Designing a nanobody against a tail protein

The site on this tail protein poses a mixed chemical problem. A binder must fit against a helix where alanines and a leucine lie among charged side chains, while also meeting loops whose polar backbone needs hydrogen bonds when water is displaced.

Target sequence: MHYEMALKCKAAVAKFAAENGLRVAGDNVDFIPPRGGETYLKASYVEADSRSVDLSRKCRVYLAMVQIDVIFKPGIGTDRARLIAQNVAKYFPEGKILGDDKINLYVSEWAEVHGVQKAQTGWFFPVRFTVRCEQMEASGYALT

Starting nanobody (VHH) sequence: EVQLVESGGGLVQAGGSLRLSCVASGIDDAGLYAAWYRQPPGNERDWVATIALDIINYADSVKGRFTVSRDNAKNTLYLQMNSLEPEDTATYYCWDQVLDIWGQGTLVTVSS

All structures and binding outcomes here are computed, not measured. Residues are numbered sequentially along each chain, not by an antibody scheme.

Initially, the nanobody's three binding loops, CDR1, CDR2 and CDR3, all meet the helix, while CDR3 and the framework reach the target's loops. Each variant is compared with the parent sequence, the best design so far.

Problem. What does N57L in CDR2 do?

Solution. N57L is predicted to impair binding greatly. The binder's Asn57 hydrogen-bonds to the backbone of target Ala18, which a leucine side chain cannot do. That loss may be the cause, though the variant cannot be placed reliably on the target.

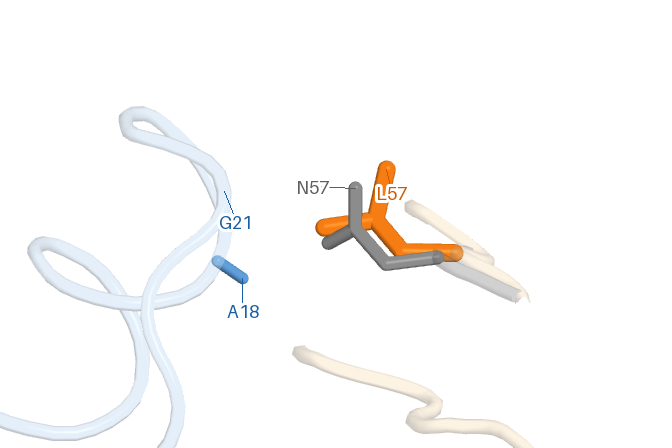
N57L overlaid on the parent pose near target Ala18 and Gly21, with the old side chain gray, the new one orange and target residues blue. In every panel, a dashed line is a polar contact in that particular model; the description keeps to bonds found in a majority of the models.

Problem. How does Q97D+V98L+D100N in CDR3 fare?

Solution. It scores far below the parent sequence. Before the edits, Gln97 contacts target Ala14 and Val24, Val98 rests against target Leu7, Lys10 and Ala11, and Asp100 hydrogen-bonds to the backbone of target Asp27 and Asn28. Afterward the pose is uncertain, and no single edit can be blamed.

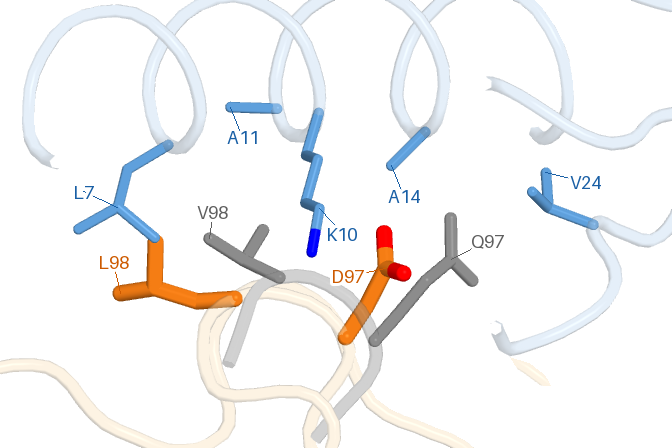
V98L and Q97D overlaid on the parent pose near target Leu7, Lys10, Ala14 and Val24.

Problem. What follows from Y33L+V98L+L99V?

Solution. This variant is expected to be a much weaker binder. Tyr33 in CDR1 covers target Ala11, Ala14 and Lys15, while Val98 and Leu99 in CDR3 share target Leu7. The replacements are all nonpolar, yet no dependable pose emerges, suggesting that shape matters along this helix.

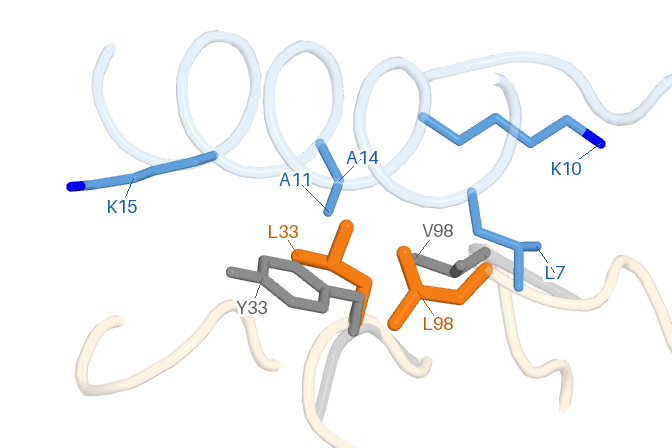
Y33L and V98L overlaid on the parent pose near target Leu7, Ala11, Ala14 and Lys15.

Problem. What is the effect of D100T?

Solution. D100T scores far below the parent sequence. The binder's Asp100 lies against target Gly26, close to the negative charge of target Asp27. Threonine removes the like charge but leaves the pose unresolved. Aspartate's hydrogen bonds to the loop backbone probably outweigh any repulsion.

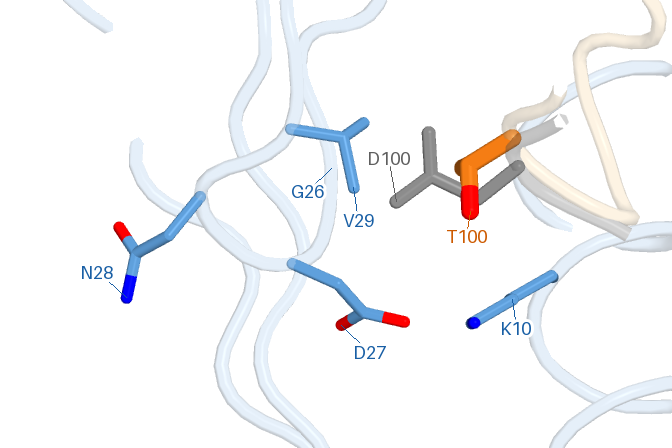
D100T beside target Gly26, Asp27 and Asn28.

Problem. How does Y33R+N57M+V98D compare?

Solution. A much weaker binder is expected, and its placement is unclear. Charges replace two side chains that cover target Ala11, and methionine cannot reproduce the hydrogen bond to target Ala18. Any of these could be responsible.

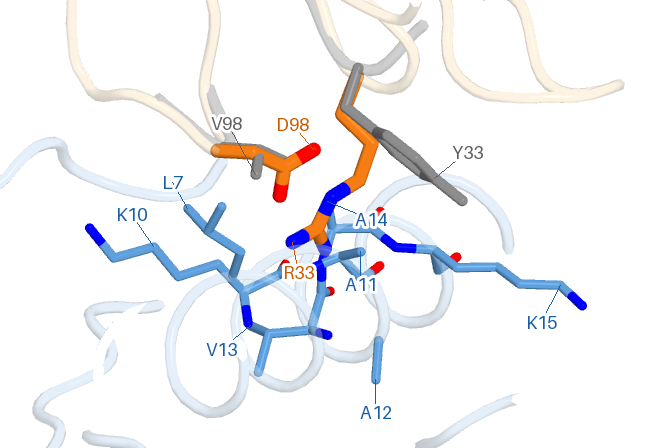
Y33R and V98D overlaid on the parent pose near target Leu7, Lys10, Ala11 and Lys15.

Problem. What does V98Y do alone?

Solution. V98Y is predicted to impair binding severely. The compact valine fits against target Leu7, Lys10 and Ala11. Tyrosine may be too bulky for that spot, although there is no trustworthy pose to confirm it.

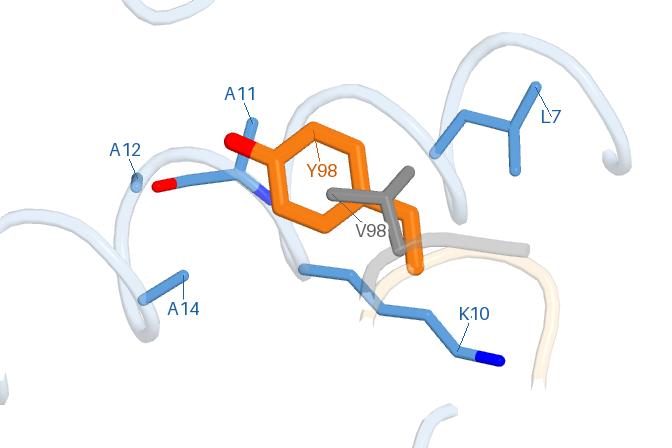
V98Y overlaid on the parent pose near target Leu7, Lys10 and Ala11.

Problem. What happens with Y33V+Q97Y+V98Y?

Solution. The variant scores far below the parent sequence. CDR1 loses a ring that faces the helix, CDR3 gains two, and the new contacts are uncertain. The added edits do not rescue V98Y, but their individual effects are unknown.

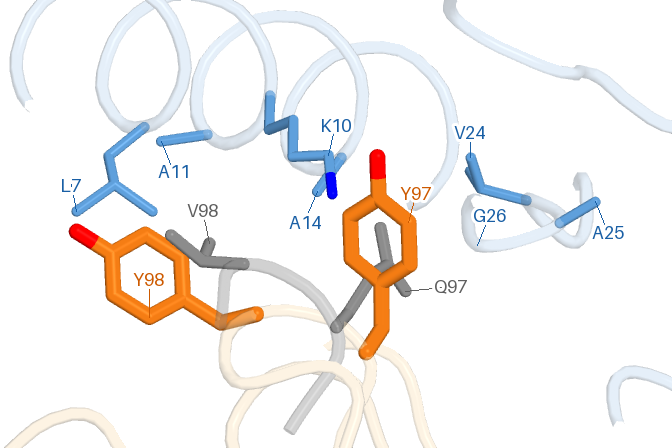
Q97Y and V98Y beside target Leu7, Lys10, Ala14 and Val24.

Problem. Where does Y33F+N57A+L99V stand?

Solution. It is expected to be a far weaker binder. Each edit trims something: a hydroxyl from the CDR1 ring, the amide that bonds to target Ala18, and some reach toward target Leu7. No reliable pose results, and the three losses cannot be separated.

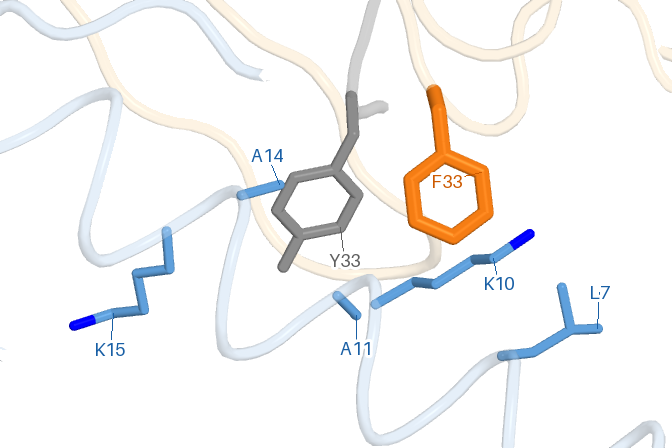
Y33F beside target Ala11, Ala14 and Lys15.

Problem. What does L53E in CDR2 do?

Solution. L53E is predicted to improve binding greatly. Leu53 has no lasting contact with the target, whereas Glu53 lies against target Lys15 and forms a salt bridge with it. Pairing a negative carboxylate with the lysine's positive tip probably explains the gain. This variant becomes the parent sequence.

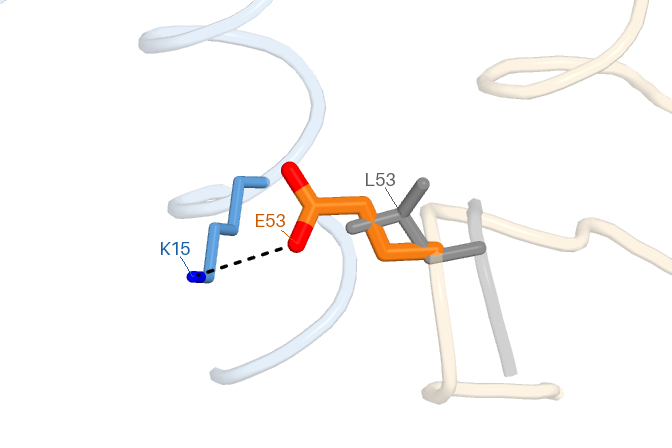
L53E beside target Lys15.

Problem. How does V98S fare?

Solution. V98S scores far below the new parent sequence, with no settled pose. Serine is small and polar, and probably cannot replace valine's nonpolar contact with target Leu7, Ala11 and Lys10. Taken with V98Y, this suggests that both size and chemistry matter here.

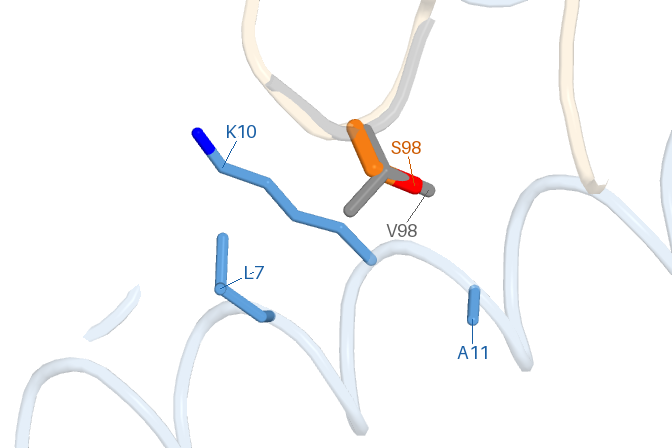
V98S overlaid on the parent pose near target Leu7, Lys10 and Ala11.

Problem. What is the effect of Q97S?

Solution. Q97S is expected to give a weaker binder. Glutamine reaches target Ala14 and Val24, but serine only grazes Ala14 and seems too short for the gap. Elsewhere, framework Asp46 loses its close packing against target Arg35.

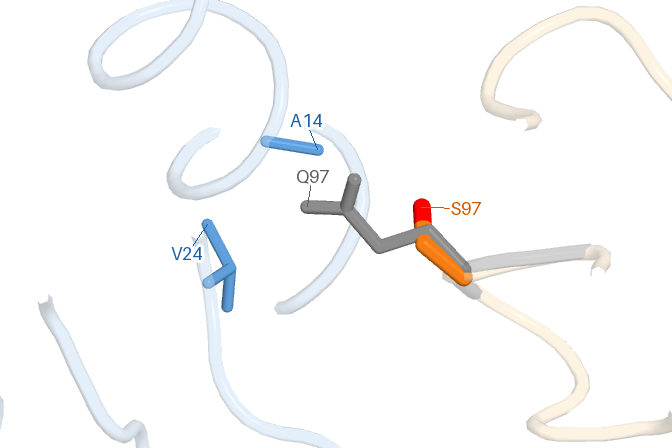
Q97S beside target Ala14 and Val24.

Problem. What follows from L32E in CDR1?

Solution. L32E scores about level with the parent sequence. Neither side chain holds a contact with the target, so the new charge has no evident partner. The binder's Asp46 and Asp100 lose packing against target Arg35 and Gly26, respectively, at no apparent cost. The parent sequence stays.

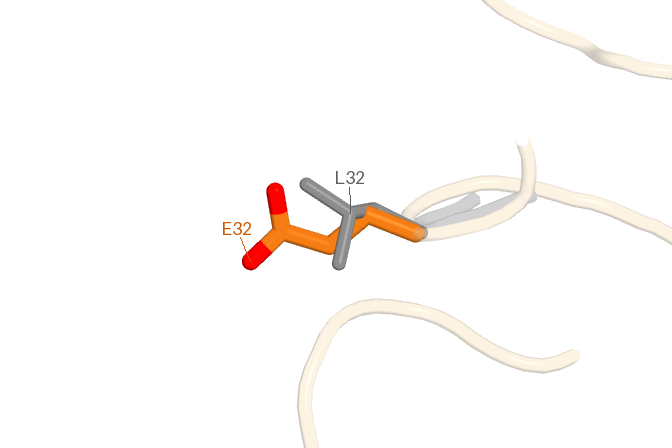
L32E, with no target residue close enough to draw.

Problem. How does W95Y in CDR3 compare?

Solution. W95Y leaves predicted binding about the same. Tryptophan rests against target Gly26, which the smaller tyrosine only brushes. The binder's Gln97 also loses its contacts with target Ala14 and Val24, and Asp100 its hydrogen bond to target Asn28. These losses do not explain the level result. Trp95 is retained.

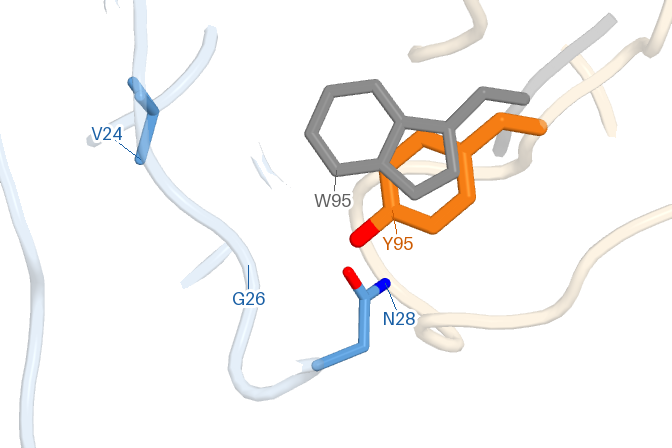
W95Y beside target Val24, Gly26 and Asn28.

Problem. What happens with E53M?

Solution. E53M is predicted to impair binding sharply. Methionine is long but uncharged, and both the packing and the salt bridge with target Lys15 disappear. Since leucine also fails to engage here, charge is the likely reason glutamate suits this position. Glu53 stays.

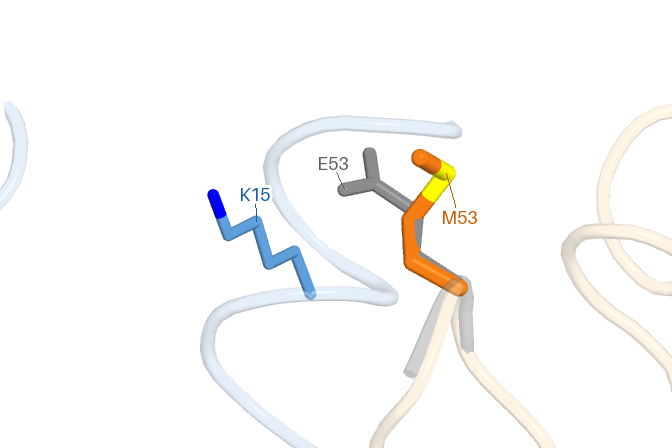
E53M beside target Lys15.

Problem. Where does G31L+L32E+A52V stand?

Solution. It scores above the parent sequence. In CDR2, Ala52 only skims target Ala14, Lys15 and Ala18, while the larger Val52 sits against Lys15 and Ala18. The binder's Val98 also gains a backbone hydrogen bond to target Lys10. CDR1 positions 31 and 32 have no persistent target contact before or after. Fuller packing at 52 is a plausible cause, but A52V is never tested alone. All three edits carry forward.

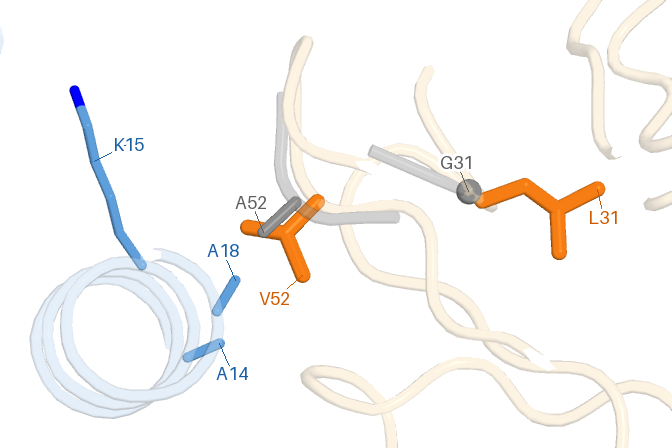
A52V and G31L, with target Ala14, Lys15 and Ala18.

Problem. What does V52T+Q97W+V98Y do?

Solution. The variant is expected to be a much weaker binder, and its pose is undetermined. Threonine adds a hydroxyl where valine meets target Lys15 and Ala18, and large rings replace Gln97 and Val98 in CDR3. V98Y, damaging alone in the starting design, might suffice to explain the drop. None of these edits is kept.

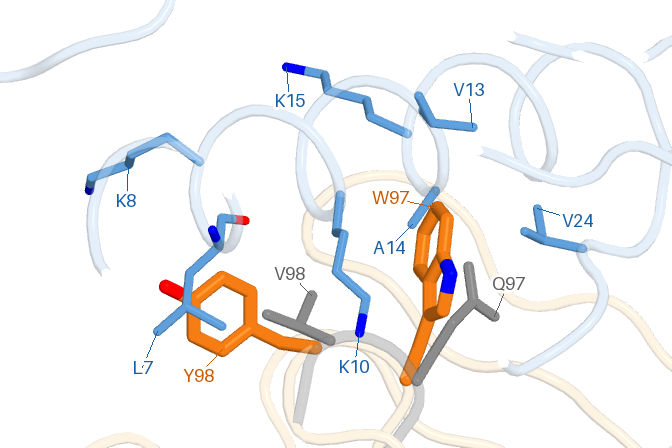
V98Y and Q97W overlaid on the parent pose near target Leu7, Lys10, Ala14 and Val24.

The best design overall carries G31L+L32E+A52V+L53E. It is expected to be a much stronger binder than the starting nanobody, and its interface is predicted with moderate confidence.

Final sequence: EVQLVESGGGLVQAGGSLRLSCVASGIDDALEYAAWYRQPPGNERDWVATIVEDIINYADSVKGRFTVSRDNAKNTLYLQMNSLEPEDTATYYCWDQVLDIWGQGTLVTVSS

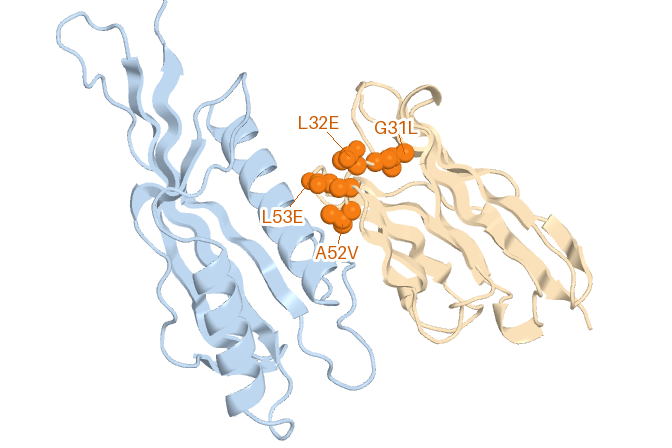
The whole final complex, with the target pale blue, the binder pale orange and side chains that differ from the start as orange spheres.

What does this target want from a binder? Along the helix, the predictions favor glutamate at binder position 53 to pair with target Lys15, and a compact nonpolar valine at 98 against target Leu7, Lys10 and Ala11. They also favor Asn57 for its hydrogen bond to the target backbone and Gln97 for its reach. The binder's Tyr33, Val52 and Leu99 add packing, though they are tested only in combinations, and the untested Ile55 meets target Ala18 and Glu19.

At the target's loops, the predictions favor aspartate at binder position 100 despite the neighboring like charge, and accept tryptophan or tyrosine at 95. Framework Glu44, Asp46 and Trp47 contact target Ile32, Arg35 and Arg23, respectively, but are never varied.

On the same predictions, the binder should avoid a bulky ring or a small polar group at 98, a short side chain at 97, nonpolar replacements at 53 or 57, and loss of the carboxylate at 100.